# Reading a minibinder's interface with TsaE

The target is tRNA threonylcarbamoyladenosine biosynthesis protein TsaE from Alphaproteobacteria.

Target sequence: MAQYPNDNDGNALLALIALADENATRQLGSVLAACLRPLDVIALSGGLGAGKTTLVRAILHALGHAGEVPSPTFTLVQLYDLPLGGVAHVDLYRIADEGELQELGLDELLQTHLCLIEWPERAAASLPAECLTIRLAPGESDQARVAHFLGNPAWRRRLASLISGDG

Starting binder: SLEEELERLIEKYIQLIKVAIEHTEKFIKELRELLSMKKSEEREKRIRRATSTFRNQMEYNIGLIERTLRRIGEAIERILSQ

Computed backbone of the complex, before any changes:
Amino acid sequence: MAQYPNDNDGNALLALIALADENATRQLGSVLAACLRPLDVIALSGGLGAGKTTLVRAILHALGHAGEVPSPTFTLVQLYDLPLGGVAHVDLYRIADEGELQELGLDELLQTHLCLIEWPERAAASLPAECLTIRLAPGESDQARVAHFLGNPAWRRRLASLISGDG
Amino acid sequence: SLEEELERLIEKYIQLIKVAIEHTEKFIKELRELLSMKKSEEREKRIRRATSTFRNQMEYNIGLIERTLRRIGEAIERILSQ
Repeated sequence: MAQYPNDNDGNALLALIALADENATRQLGSVLAACLRPLDVIALSGGLGAGKTTLVRAILHALGHAGEVPSPTFTLVQLYDLPLGGVAHVDLYRIADEGELQELGLDELLQTHLCLIEWPERAAASLPAECLTIRLAPGESDQARVAHFLGNPAWRRRLASLISGDG
Repeated sequence: SLEEELERLIEKYIQLIKVAIEHTEKFIKELRELLSMKKSEEREKRIRRATSTFRNQMEYNIGLIERTLRRIGEAIERILSQ
């Protein structure tokens, strides 16, 4: 069952951002990083190859990580000590049930780290209501994507510079 | 069944060990690349950050491994109590 915030639940579609190619995704990550605070939760949904890990790499690099950002699909959780604080890159694709999710210690990570979570639908009940959801969908070409930003009114205000440039 | 739960926990334990090995291999690769750079404050800063990140990551990995091993022991005790 896919986890997508509903337009009716106080979480709303905040923006649709067309991403012409991978460089546009990298730029989006850099701009988004400037809006982030410790302990934020960013849920990244979309199919395999949608660009979720590319976006996370851009965010992590903009937050001060130098070096490789491997996909955590197999490793589940990768931690980074960055100037903003601890950041956890989590991929829940391989999580089979709630027991495995609890054993991962996600609740503890949410309380201690800025969390960038791929495949968030596997943890729907565990994510805080104030989480920002970014859904990456195919665009008009093989390289293109569309990013759907879903969140609460506080996120609308925090993303004002990113949203004010909407097109 | 209790036996199916025990097998699942053992499979999880093996997976967690593989994850810890993979993180270690990636750290060693990164460290080798950094040590090959000319000495500089930037090189030292990157080595310190990579090492801190790896230590924190491994402490997290070890915590999961220890919890899973405890769960394996508990599952064995339940099986032996039947």

Every structure and outcome here is a computed prediction, and none comes from an experiment.

## Helix 2 and the target's strand

Binder Arg49 hydrogen-bonds to the backbone of target Asp81 and rests against Pro83. What happens with glutamate in place of Arg49?

Prediction: The modelled interface is about as good as before, so the starting design remains the template. Glu49 only grazes target Gly64 and Asp81, while binder His23 gains a hydrogen bond to target Gln78. The arginine's contacts appear dispensable here.

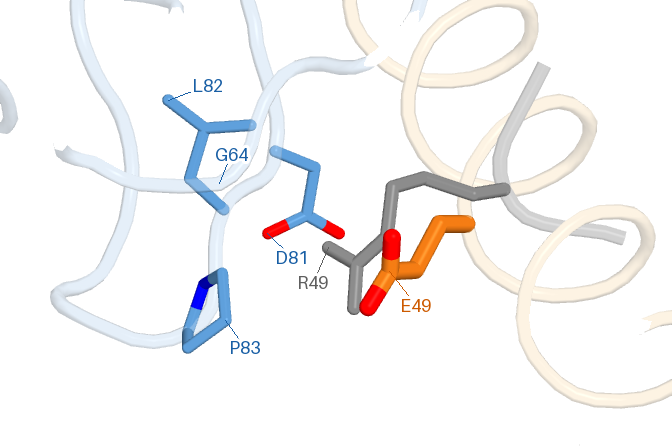
Glutamate (orange) in place of Arg49 (gray), with target Gly64, Asp81, Leu82 and Pro83 in blue. The close-ups each come from a single predicted structure, whose polar contacts are dashed; a bond that most other predictions lack is treated as absent in the text.

Binder Tyr60 lies against target Val77, Leu79 and Leu109 and hydrogen-bonds to the Leu104 backbone. How does a design with glutamate in place of Tyr60 fare?

Prediction: The mutation is expected to reduce affinity, and the binder cannot be placed reliably. A charged carboxylate probably suits this hydrophobic patch poorly and cannot reproduce the ring's packing.

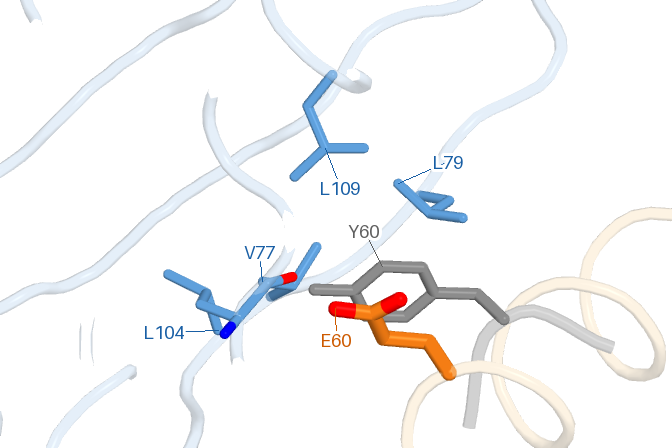
Glutamate in place of Tyr60, with target Val77, Leu79, Leu104 and Leu109.

Binder Gln57 hydrogen-bonds to the backbone of target Val77 and Leu79 and touches Gln78 and Leu79. What follows from phenylalanine in place of Gln57?

Prediction: The modelled interface deteriorates, leaving the binder's position uncertain. A likely reason is that glutamine's amide can pair with the strand's backbone, whereas a phenyl ring cannot.

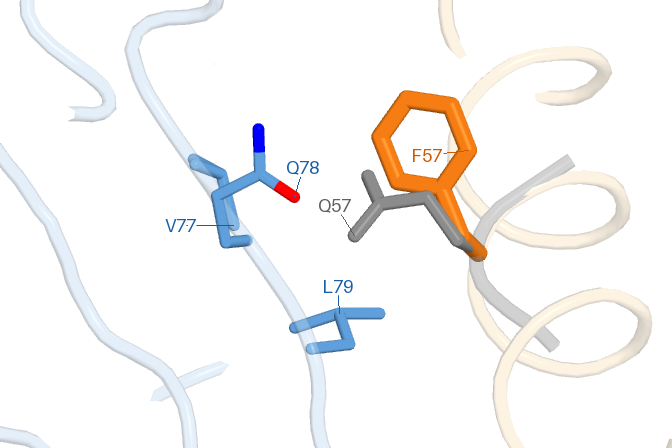
Phenylalanine in place of Gln57, with target Val77, Gln78 and Leu79.

## The loop at target Pro70 and the helix at Glu103

On binder helix 1, Lys26 leans on target Pro70. What does leucine in place of Lys26 do?

Prediction: The predicted effect is positive, and this design becomes the template. Leu26 contacts target Glu68 as well as Pro70. Binder Lys29 gains a salt bridge to that glutamate, although binder Leu64 loses its packing against target Leu104. Leucine may fit this loop more snugly than lysine does.

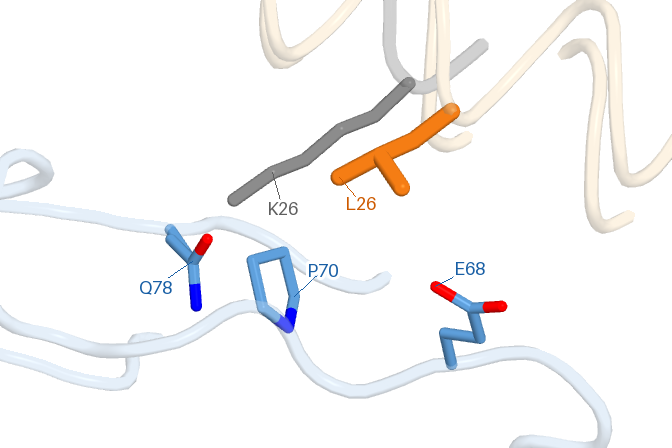
Leucine in place of Lys26, with target Glu68, Pro70 and Gln78.

Binder Arg71 forms a salt bridge with target Glu103. More lightly, binder Glu30 brushes target Gly67, Arg46 brushes Ala66, and Leu64 brushes Glu103 and Leu104. What comes of arginine in place of Glu30, phenylalanine in place of Arg46, lysine in place of Leu64 and alanine in place of Arg71?

Prediction: The modelled interface deteriorates sharply, and no dependable arrangement emerges. Removing the salt bridge may contribute, but the mutations cannot be judged separately.

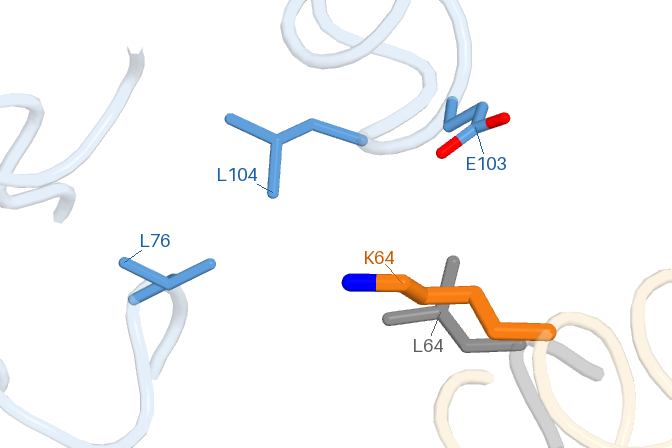
Lysine in place of Leu64, with target Leu76, Glu103 and Leu104.

## The strand and its neighbouring surfaces

Binder Thr53 hydrogen-bonds to the backbone of target Asp81, while binder Arg71 pairs with target Glu103. How do tryptophan in place of Thr53 and lysine in place of Arg71 compare with the template?

Prediction: They are expected to reduce affinity greatly, and the docking becomes uncertain. Lysine preserves the positive charge, so suspicion falls on tryptophan crowding a small polar site, though neither mutation is tested alone.

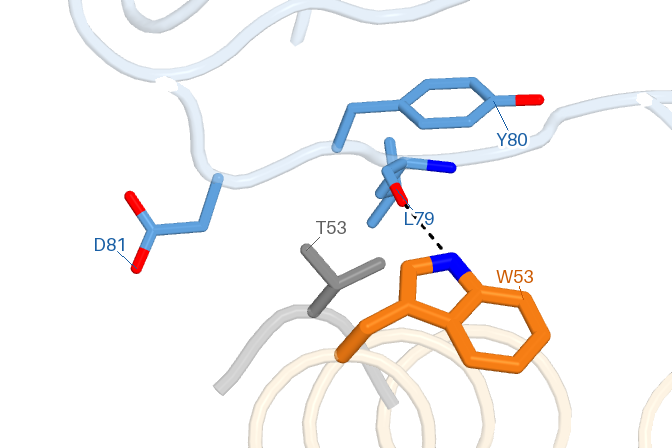
Tryptophan in place of Thr53, with target Leu79, Tyr80 and Asp81.

Binder Leu26 touches target Glu68 and Pro70, whereas binder Ala50 has no consistent partner. What about lysine in place of Leu26 with leucine in place of Ala50?

Prediction: The predicted effect is negative. Lys26 only skims the loop, and Leu50 finds no lasting contact. This agrees with the earlier preference for leucine over lysine at position 26, although Leu50 may play a part.

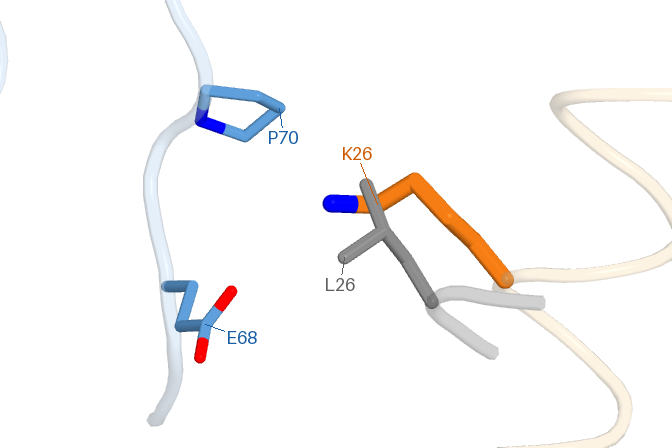
Lysine in place of Leu26, with target Glu68 and Pro70.

In this template, Tyr60 sits against target Val77 and Leu79 and hydrogen-bonds to the Leu104 backbone. What is the effect of leucine in place of Tyr60?

Prediction: The modelled interface deteriorates severely, with no reliable placement of the binder. Hydrophobicity alone seems insufficient, since leucine lacks tyrosine's reach, flat ring and hydroxyl.

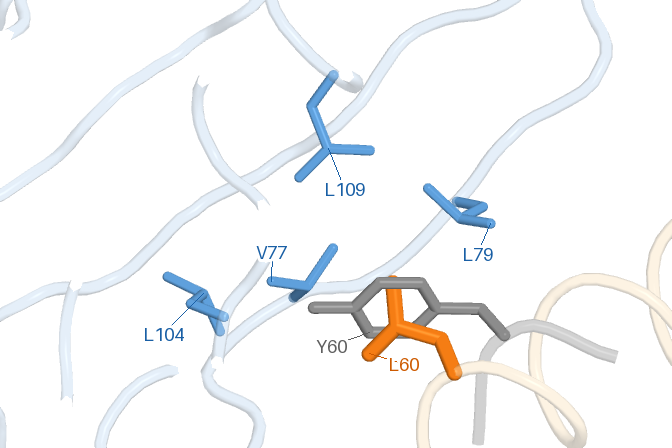
Leucine in place of Tyr60, with target Val77, Leu79, Leu104 and Leu109.

With Tyr60 in that same patch, binder Lys29 pairs with target Glu68, binder Thr53 bonds to target Asp81, and binder Asn56 grazes target Leu79 and Asp81. What results from leucine in place of Lys29, serine in place of Thr53, glutamate in place of Asn56 and tryptophan in place of Tyr60?

Prediction: The predicted effect is strongly negative, and the complex is too uncertain to show new contacts. Tryptophan may be too bulky, or Glu56 may repel target Asp81, but neither explanation is isolated.

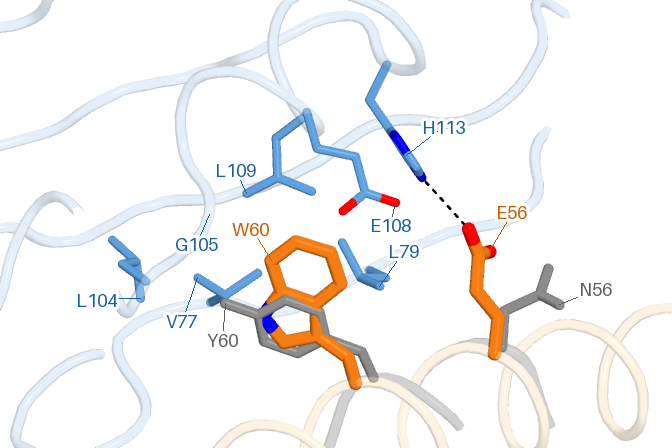
Tryptophan in place of Tyr60 and glutamate in place of Asn56, with target residues including Val77, Leu79, Leu104 and His113.

Binder Glu22 has no regular partner, while binder Glu30, Asn56 and Arg67 lightly touch target Gly67, the Leu79 and Asp81 pair, and Glu103, respectively. How does a design fare with tyrosine in place of Glu22, aspartate in place of Glu30, leucine in place of Asn56 and lysine in place of Arg67?

Prediction: The modelled interface improves, and all four mutations enter the template. Tyr22 meets target Thr75, Leu56 settles against target Leu79 and Asp81, and binder His23 gains contact with target Gln78. Asp30 and Lys67 make no persistent contact, so the added packing is the likelier cause.

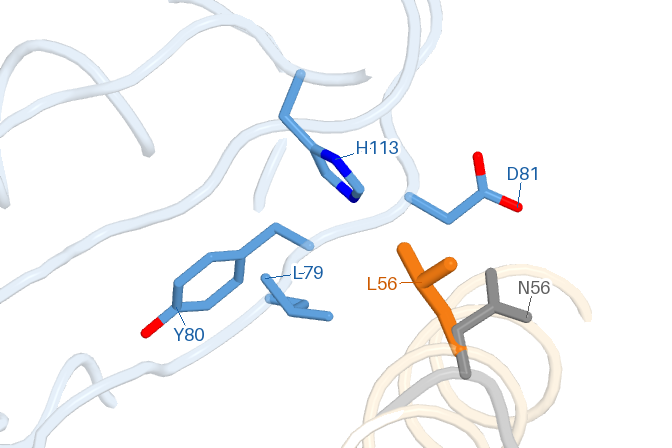
Leucine in place of Asn56, with target Leu79, Tyr80, Asp81 and His113.

## The loops at target Thr75 and Gly64

Binder Tyr22 and His23 touch target Thr75, with His23 also reaching Gln78. Binder Arg49 lies on target Leu82 and Pro83, and binder Thr53 contacts target Tyr80 and Asp81. What happens with glutamate in place of both Tyr22 and His23, glutamine in place of Arg49 and serine in place of Thr53?

Prediction: This combination is expected to reduce affinity substantially. Glu23 hydrogen-bonds to target Gln78 and Ser53 keeps the backbone bond to Asp81, but Glu22 disengages and Gln49 makes only glancing contacts. Binder Lys29 and Leu56 also lose target Glu68 and Asp81, respectively. Stripping both rings from helix 1 plausibly costs important packing.

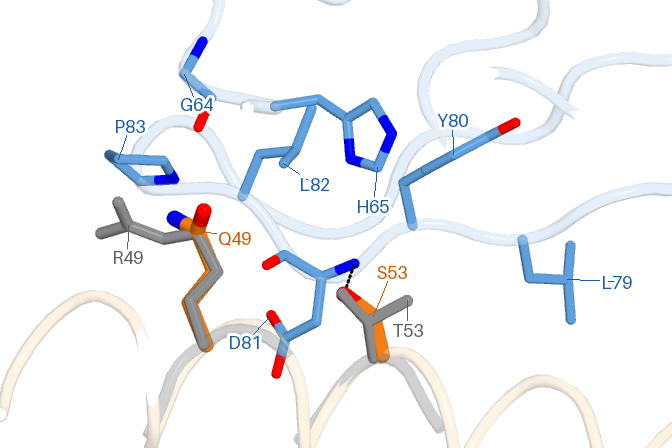
Glutamine in place of Arg49 and serine in place of Thr53, with target residues including Gly64, Tyr80, Asp81 and Pro83.

Binder Gln15 skims target Phe74, and binder Arg49 rests on target Leu82 and Pro83. What do leucine in place of Gln15 and lysine in place of Arg49 bring?

Prediction: The predicted effect is strongly negative. Both new side chains make only faint contacts. Binder Arg46, Ser52 and Thr53 lose packing against target Ala66, Asp81 and Tyr80, while binder Leu64 and Arg71 gain it against target Leu104 and Glu103. Helix 2 may shift, but the contacts do not fully explain so large a decline.

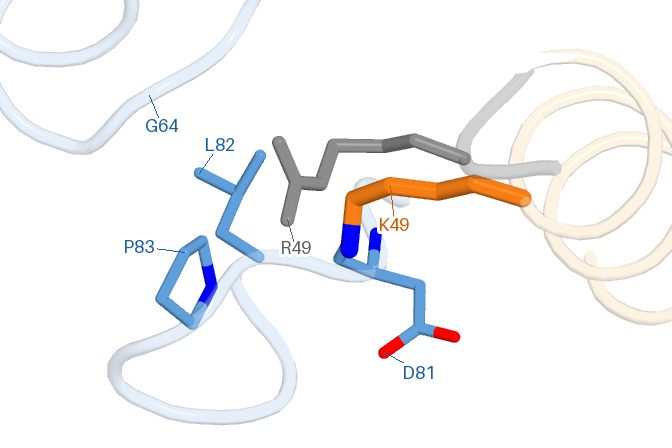
Lysine in place of Arg49, with target Gly64, Asp81, Leu82 and Pro83.

Binder Leu26 sits against target Pro70, and binder Arg49 against target Leu82 and Pro83. What follows from arginine in place of Leu26 and glutamine in place of Arg49?

Prediction: The pair is expected to enhance affinity and is carried into the template. Arg26 keeps the Pro70 contact, Gln49 hydrogen-bonds to the backbone of target Gly64 and Ala66, and binder Tyr22 reaches target Phe74. These gains may outweigh losing the contacts of binder Lys29 and Thr53 with target Glu68 and Tyr80. Neither mutation earns sole credit, and Gln49 lacks these bonds in its earlier combination, so context seems to matter.

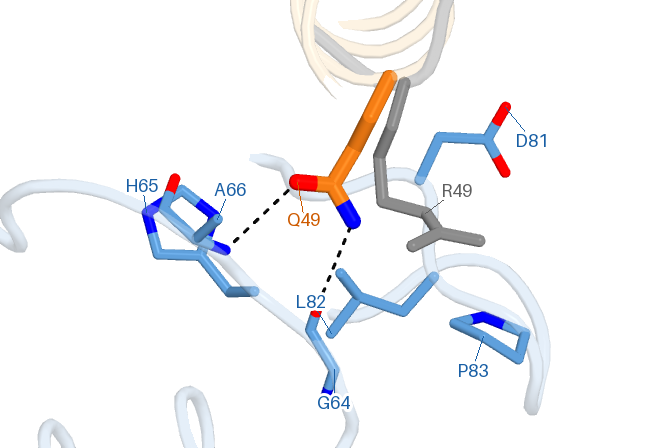
Glutamine in place of Arg49, with target residues including Gly64, His65, Ala66 and Asp81.

Binder Tyr22 and His23 together cover target Phe74, Thr75 and Gln78. Binder Asp30 has no stable partner, and binder Gln49 bonds to target Gly64 and Ala66. What comes of glutamate in place of each of Tyr22, His23 and Asp30, with serine in place of Gln49?

Prediction: The modelled interface deteriorates greatly. Glu22 and Glu30 hold no contact, Glu23 bonds to target Gln78, and Ser49 switches to the target's Asp81 backbone. Binder Arg8 loses its salt bridge to target Glu103, and binder Gln57 and Tyr60 lose packing against target Leu79 and Leu109, respectively. The missing rings are again suspects, as is serine's shorter reach.

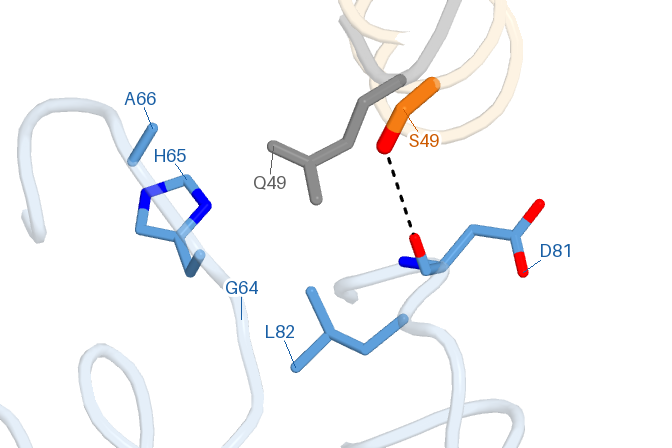
Serine in place of Gln49, with target Gly64, His65, Ala66, Asp81 and Leu82.

## The strand backbone and target Glu103

Binder Lys12 pairs with target Glu103, and binder Gln57 bonds to the backbone of target Val77 and Leu79. Binder Leu64 brushes target Glu103 and Leu104, as binder Lys67 does Glu108. What results from threonine in place of Lys12, asparagine in place of Gln57, phenylalanine in place of Leu64 and isoleucine in place of Lys67?

Prediction: The predicted effect is negative by a wide margin, so the template stays. Asn57 bonds to target Gln78 and the Leu79 backbone but misses Val77. Binder positions 8 and 12 lose their salt bridges, binder Ser52 releases target Asp81, and Ile67 finds no partner. New packing, including Phe64 against target Glu103 to Gly105, apparently cannot offset the lost polar contacts.

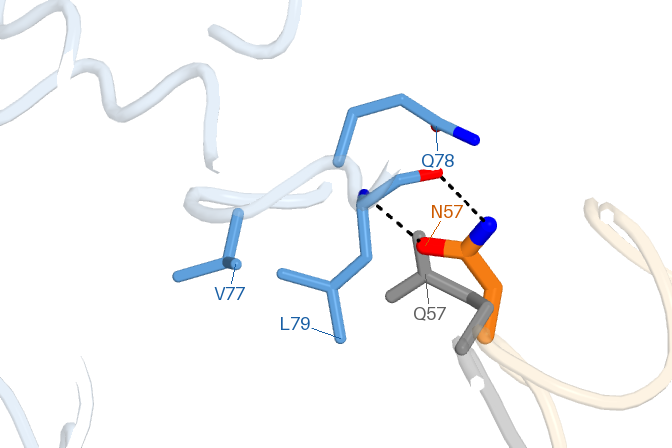
Asparagine in place of Gln57, with target Val77, Gln78 and Leu79.

## The whole interface

The best design carries Tyr22, Arg26, Asp30, Gln49, Leu56 and Lys67. Its interface is confidently modelled and predicted to be far better than the starting one.

Final binder: SLEEELERLIEKYIQLIKVAIYHTERFIKDLRELLSMKKSEEREKRIRQATSTFRLQMEYNIGLIEKTLRRIGEAIERILSQ

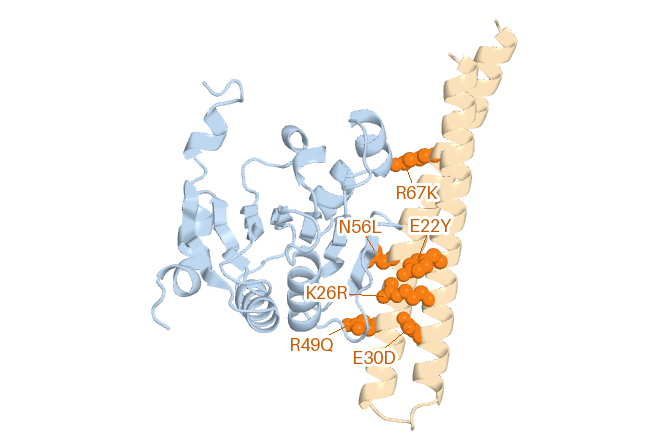
The final complex, with the target pale blue, the binder pale orange and side chains that differ from the start as orange spheres.

The predictions most clearly favor glutamine at binder position 57, bonding to the target's strand backbone, and tyrosine at 60, combining hydrophobic packing with a bond to target Leu104. Combined mutations give less direct support for the rest. On helix 2, they favor glutamine at 49, small hydroxyl side chains at 52 and 53 beside target Asp81, and leucine at 56. On helix 1, they favor rings at 22 and 23 against target Thr75, and leucine or arginine at 26 against target Pro70. Positive side chains at binder positions 8, 12 and 71 complement target Glu103.

The predictions argue against phenylalanine at 57, glutamate or leucine at 60, and lysine at 26. More tentatively, they discourage bulk at 53, glutamates at both 22 and 23, and giving up salt bridges to target Glu103.